The target was the reverse transcriptase Ty1/copia-type domain-containing protein from Pentapetalae.

Target sequence: MKDLGKLKYFLGLEIARGPEGIYVSQRKYALDIIVEAGLLNAKPCSVPTELNHKLALASALPHTNPQQYRRLIGRHIYLTFTRLELSYNVHILSQFMQNPLEEHWLAGLRVVKYLKGCPGQGIMLRSDCDMKLTAL

Starting minibinder sequence: MSEEEKKEKREFIIPMRAILDYHKYLAKREKDPKKREEKLKLVEIARKLFEKFYGVKFPEKLTEEAIEILKKGGYEAYEKKYGEPPLQ

Backbone model:
């Protein structure tokens, strides 16, 4: 055992092998998102979702930089694999990549504030799990 | 997209598929049927977002065996056994 593969094999994935299994996280990637958003000193959120399912109904001040929005949401899509709880929020926000409103941008930033509360969160692929028993 | 970016995308697909399978495994162990259904839905959402954004398709069969190979020998061992990453 053994082979501690280089963490940078997978862009943004940090892989660590141990006797308990493989731990996969995106700590640096999440911190980079927080820094790029200018939120390093902002207060963290404990919930990734605003309960505003009316994002499509938001009043229309267009966000002045749609490419900035698209970049942020794309980075969040990549995070959903180590942070599955983001999937719903990111799905909603992904629907506005073409013509984002300022409300959509702010919602994306709230996801970043959520990341601040747990930037090192990842998933342990345990070596002792019996995946055959769950093949239903 | 550059050739380097295409190579990086292929190198992602295998471990990302293993991660998806592990999320499904964890979801199936959830005893509350409502929570289990919600977790499985989140996995499907994550898969579709990734495929759409990166322009790829995850392979149908990359489960416990792929995870074991990756744990023991990394993706170099995986490529030796399966050839290039399976894209479907």
């Amino acid at each position: 055992m053994k082979d501690l593969g280089k963490l940078k094999y997978f862009l943004g994935l940090e892989i660590a092998r141990g006797p308990e299994g493989i731990y996969v996280s995106q700590r640096k990637y999440a911190l980079d998102i927080i820094v790029e958003a200018g939120l390093l000193n902002a207060k963290p959120c404990s919930v990734p979702t605003e309960l505003n399912h009316k994002l499509a109904l938001a009043s229309a001040l267009p966000h002045t930089n749609p490419q900035q929005y698209r970049r942020l949401i794309g980075r969040h899509i990549y995070l959903t694999f180590t942070r599955l709880e983001l999937s719903y929020n990111v799905h909603i926000l992904s629907q506005f990549m073409q013509n984002p409103l300022e409300e959509h941008w702010l919602a994306g930033l709230r996801v970043v504030k959520y990341l601040k509360g747990c930037p090192g969160q990842g998933i342990m692929l345990r070596s002792d799990c019996d995946m055959k028993l769950t093949a239903l | 997209m550059s050739e380097e970016e295409k190579k990086e995308k292929r190198e992602f697909i295998i471990p990302m598929r293993a991660i998806l399978d592990y999320h499904k495994y964890l979801a199936k162990r959830e005893k509350d049927p409502k929570k289990r259904e919600e977790k499985l839905k989140l996995v499907e959402i994550a898969r579709k977002l990734f495929e759409k954004f990166y322009g790829v398709k995850f392979p149908e069969k990359l489960t416990e065996e792929a995870i074991e190979i990756l744990k023991k020998g990394g993706y170099e061992a995986y490529e030796k056994k399966y050839g290039e990453p399976p894209l479907q």

All structures and binding outcomes here were computed, and none was measured experimentally.

Carrying F12W, L20G and F50D, the first round's binder was predicted to bind far worse than the starting design. Binder F12 had rested against target F10, L11 and Y78, L20 against target F81, and F50 against target Y78 and F81. Stripping one side chain and charging another beside these aromatic rings may have been costly, but the variant could not be placed reliably and no change was isolated.

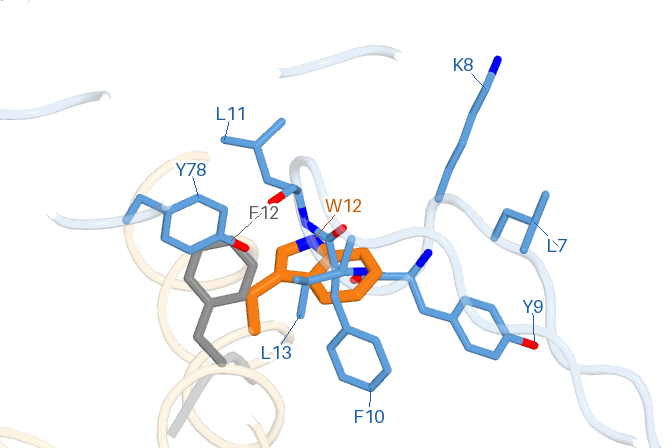
F12W near target F10, L11 and Y78, with the variant laid onto the earlier pose (old side chain gray, new one orange, target residues blue). These views use one predicted model apiece and draw its polar contacts as dashes; the description keeps to bonds found in a majority of the models.

With H23Y and L26E in place, predicted binding was weaker. Like the histidine, binder Y23 hydrogen-bonded to the backbone of target F81 and touched target L84 and I123, while position 26 remained peripheral. The binder shifted, however, drawing its Y22 and Y25 away from target C129.

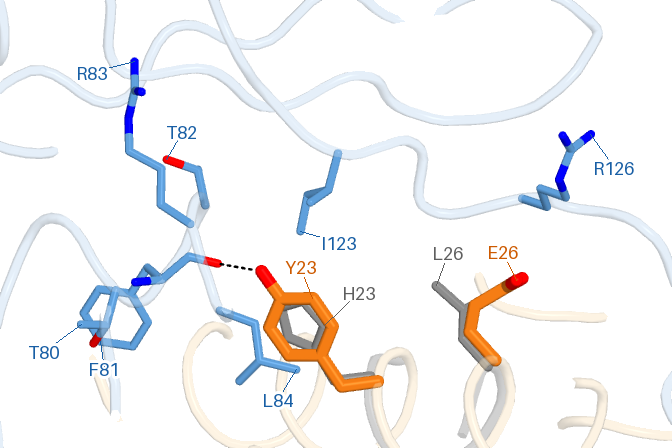
H23Y and L26E with target F81, L84, I123 and R126.

The computed verdict on F12Y, K28A and F53L was reduced binding. Binder Y12 lost target F10, and the smaller L53 no longer reached target M97. Position 28 had no lasting contact in either form, so thinner hydrophobic packing at the other two sites was the likelier cause.

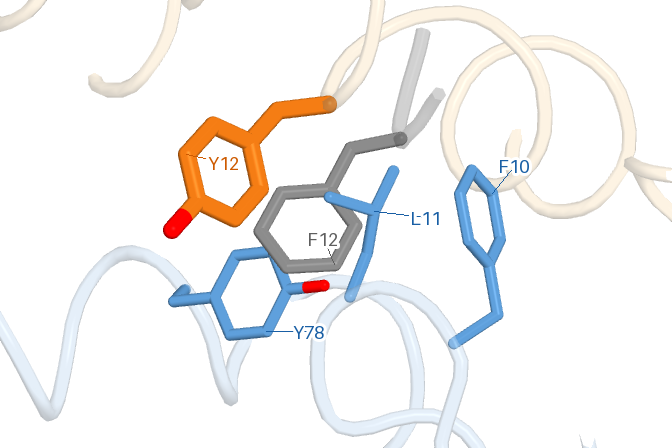
F12Y with target F10, L11 and Y78.

Carrying A46V, F50Y and Y75S, the binder was predicted to bind worse than the working design, still the starting sequence. Binder V46 met target T80, but Y50 traded target Y78 and F81 for F10, which the short S75 no longer reached. In the shifted pose, binder F12 also left target L11 and Y78, suggesting a disrupted aromatic cluster.

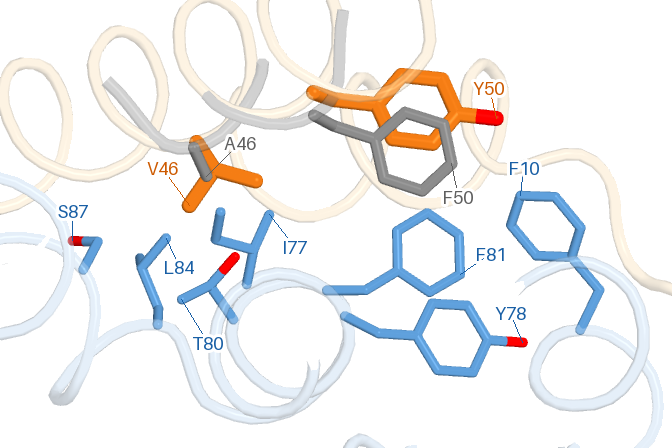
F50Y and A46V with target F10, Y78, T80 and F81.

With P15G, A46I and F58L in place, modelled binding fell sharply. Binder P15 had touched target F10, F58 had touched target F81, and A46 had grazed target T80, F81, L84 and S87. Glycine can loosen a helix and isoleucine could have crowded the alanine's site, but without a dependable pose neither explanation could be checked.

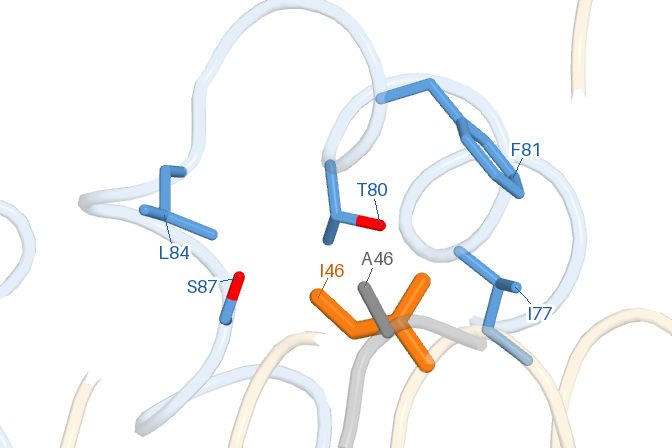
A46I near target T80, F81, L84 and S87.

The verdict on L42K, E64P and Y75F was essentially unchanged predicted binding, and they were not retained. Binder K42 preserved the leucine's contacts with target L84 and S87, plausibly through the hydrocarbon part of its side chain. Binder F75 kept target F10 and added I15, while position 64 gave up only marginal contacts.

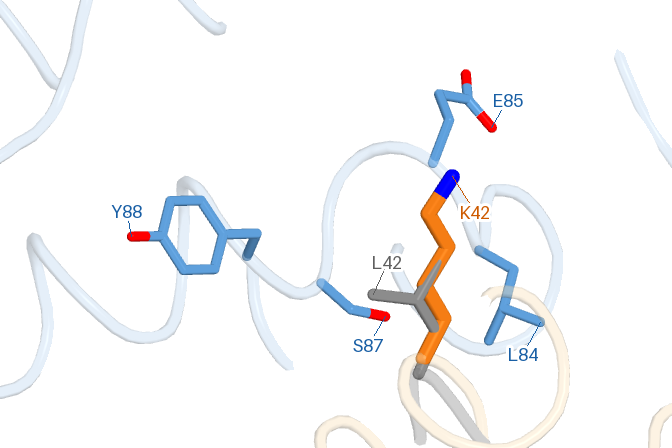
L42K with target L84 and S87.

Carrying L26F alone, the binder was expected to bind less well. The leucine had only brushed target I123, and the larger ring found no steady partner. The pose moved and binder Y22 lost target C129, so the cost may have been indirect.

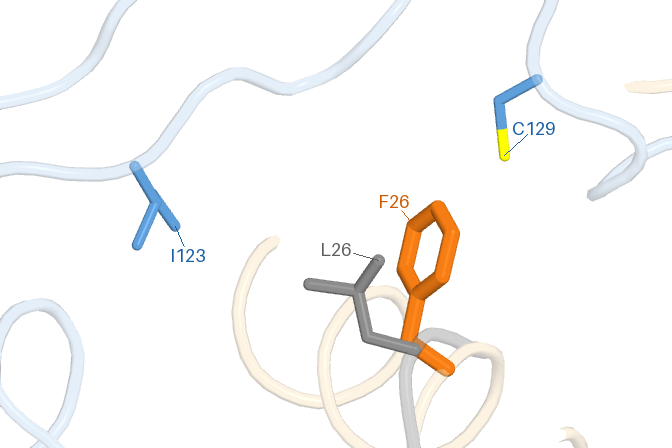
L26F near target I123 and C129.

With F12E, Y25M and R47E in place, predicted binding declined. Binder E12 formed a salt bridge with target K8 but abandoned target F10, L11 and Y78. Binder M25 kept target C129 while losing M131 and the hydrogen bond to the D130 backbone; position 47 had scarcely been involved. The new charge pair apparently did not offset the loss of the aromatic side chains.

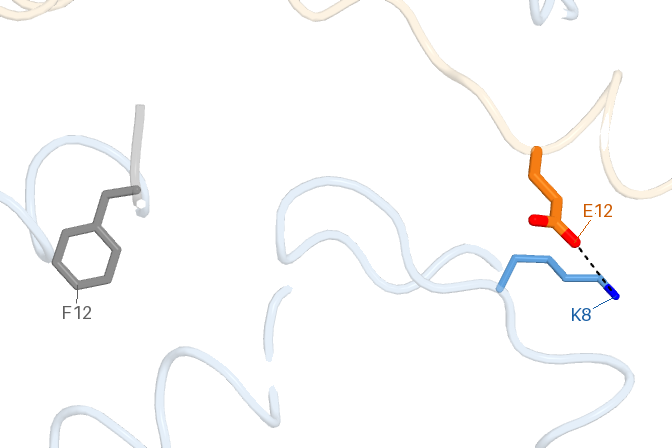
F12E with target K8, the old binder laid onto the new pose.

The computed verdict on L20M was improved binding, and this variant became the working design. Methionine lay against target F81, as leucine had. Its flexibility may have let the binder resettle, since binder I14 gained target A135, P15 gained target Y9, and R29 formed a salt bridge with target D130.

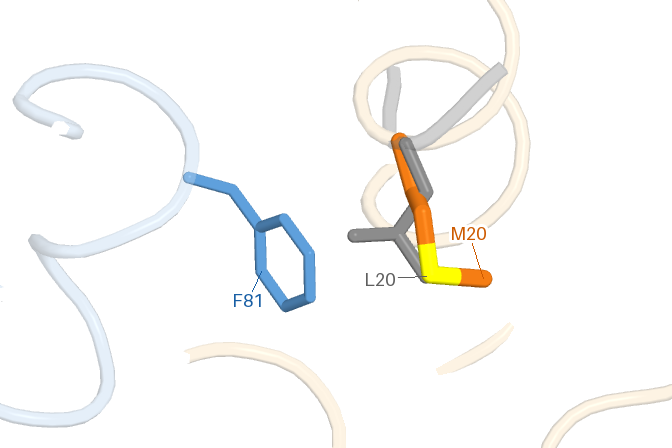
L20M with target F81.

Carrying H23Y alone, the binder was predicted to bind far worse than the new working design. The tyrosine still touched target L84 and I123 but lacked the histidine's hydrogen bond to the target F81 backbone. Binder I14 and P15 also lost their recent gains, suggesting that the larger ring displaced the first helix in this setting.

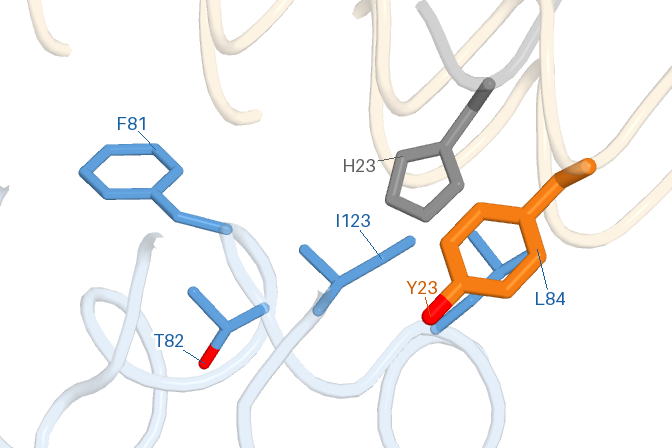
H23Y with target F81, L84 and I123.

With I14A, H23Y and A46Q in place, modelled binding improved, and all three were carried forward. Binder Y23 now made the hydrogen bond to the target F81 backbone. Binder Q46 hydrogen-bonded to both the side chain and backbone of target T80 and touched target L84, whereas A14 relinquished target Y9 and A135. Since H23Y alone had fared badly, one or both accompanying changes evidently made the difference, perhaps through the glutamine's added polar anchoring.

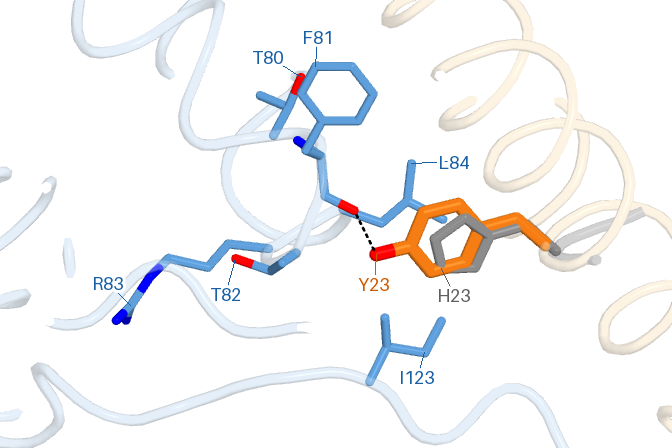
H23Y with target T80, F81, L84 and I123.

The verdict on P15A and L26E was stronger predicted binding, and both joined the working design. Binder position 15 exchanged target F10, L11 and A135 for F81, while position 26 had no stable contact before or after. As the pose adjusted, binder I19 reached target L125, Y22 reached target R126, and I45 reached target Y88. Replacing proline with alanine may have regularized the first helix, although that change was not tested alone.

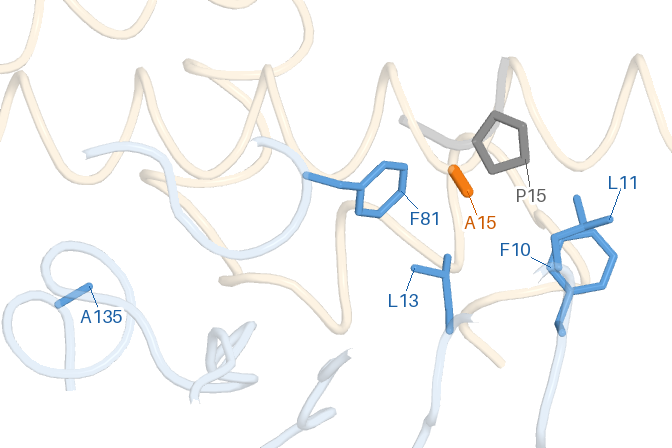
P15A with target F10, L11, F81 and A135.

Carrying M20L, K28M and R29W, the binder was predicted to bind better, and it became the working design. Binder W29 replaced the salt bridge to target D130 with packing against target M131 and T134, a plausible use of its broad ring. Binder E8 and F12 also gained target F10. Position 20, now leucine again, and position 28 made no persistent contact before or after, so W29 offered the most direct, though unproven, explanation.

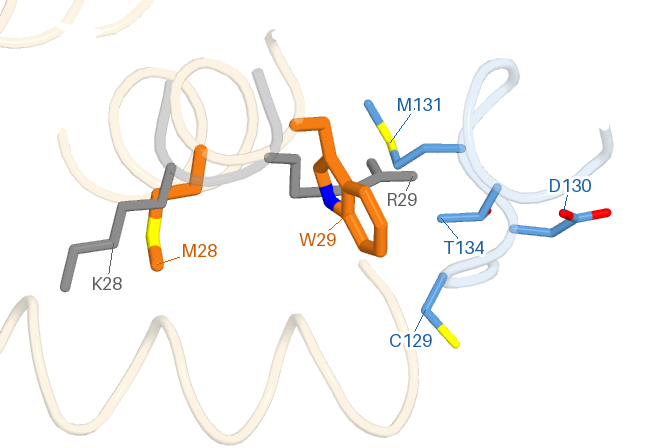
R29W and K28M near target D130, M131 and T134.

With F50M, K71F and E76F in place, computed binding dropped steeply. Binder position 50 moved from target I77 to T80 and F81, and F71 met target M131. Binder F76 lay against target R17 but lost the glutamate's backbone-to-backbone hydrogen bond with target S127. Binder A15 and Y23 also stopped packing against target F81, so the new hydrophobic contacts seemed to displace more useful ones.

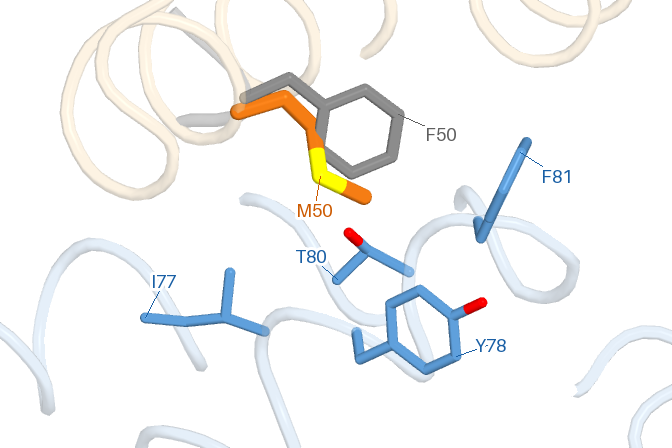
F50M with target I77, T80 and F81.

The predicted verdict on E11K and L42R was reduced binding. Binder K11 only skimmed target F10, which the glutamate had lain against, and binder E8 lost that ring too. Binder R42 kept target L84 and hydrogen-bonded to the target E85 backbone, but lost target Y88. The added polar contacts apparently did not repay the lost packing.

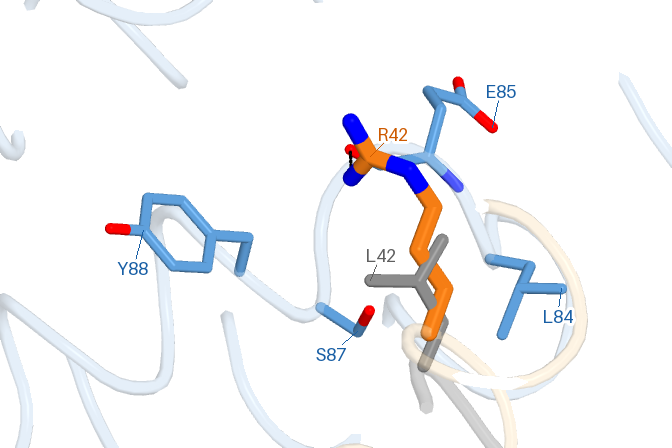
L42R with target L84, E85, S87 and Y88.

Carrying E8A, A15L and E26R, the binder was expected to bind much worse. Binder A8 lost most of the glutamate's reach to target F10 and L11. Binder L15 added target L13 alongside F81, and R26 met target L133, but binder I19 left target I123 and Y23 lost its packing with target F81. Extra bulk at position 15 may have nudged the helix aside.

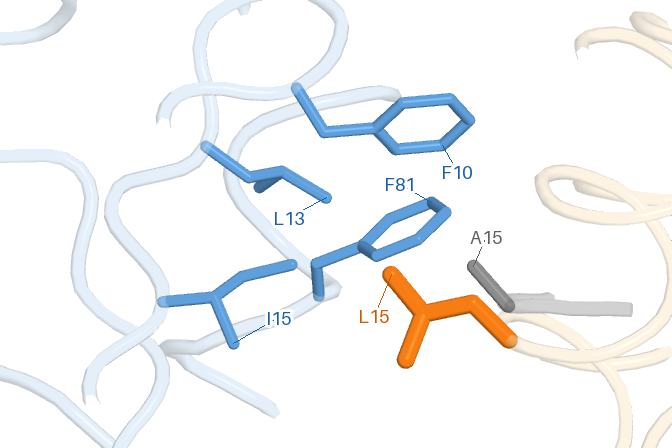
A15L with target L13 and F81.

With F12Y alone in place, predicted binding weakened. The tyrosine kept target F10 but lost L11 and Y78. Because only a hydroxyl had been added, this hydrophobic site appeared to suit an unsubstituted phenyl ring, consistent with the setbacks of every variant that replaced binder F12.

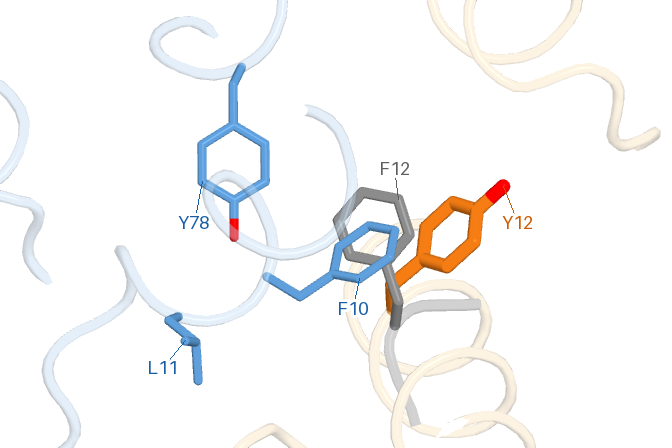
F12Y with target F10, L11 and Y78.

The best design overall came from the round that introduced M20L, K28M and R29W. It differed from the start by I14A, P15A, H23Y, L26E, K28M, R29W and A46Q, and was predicted to bind far better, with a confidently modelled interface.

Final sequence: MSEEEKKEKREFIAAMRAILDYYKYEAMWEKDPKKREEKLKLVEIQRKLFEKFYGVKFPEKLTEEAIEILKKGGYEAYEKKYGEPPLQ

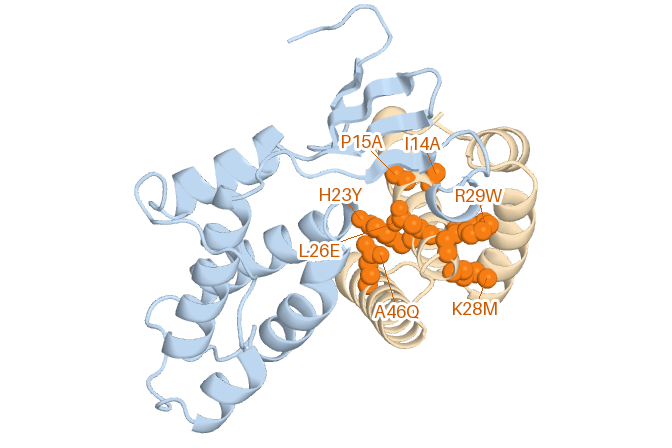
The final complex, with the target pale blue, the binder pale orange and side chains that differ from the start as orange spheres.

Overall, the predictions favored a largely hydrophobic interface secured by hydrogen bonds to the target backbone. On the binder's first helix, they favored phenylalanine at 12 against target F10, L11 and Y78, with E8 and E11 also flanking target F10. Alanine at 15 and isoleucine at 19 covered target F81, and tryptophan at 29 covered target M131 and T134. On the second helix, binder L42, V43, I45 and L49 supplied aliphatic packing along target L84, S87, Y88, V90 and H91, while aromatic F50, F53 and Y54 gathered around target I77.

The favored polar anchors ran from binder Y23 to the target F81 backbone, Q46 to the target T80 backbone, Y22 and Y75 to the target R126 backbone, and E76 to target S127, with a salt bridge from binder E79 to target R17. Tyrosine at 23 appeared in improved designs only alongside A14 and Q46. The predictions disfavored replacing binder F12 and, in the starting design, placing phenylalanine at 26. More tentatively, because the changes came in groups, they disfavored replacing F50, putting glycine or leucine at 15, and trading aromatic packing for charged contacts.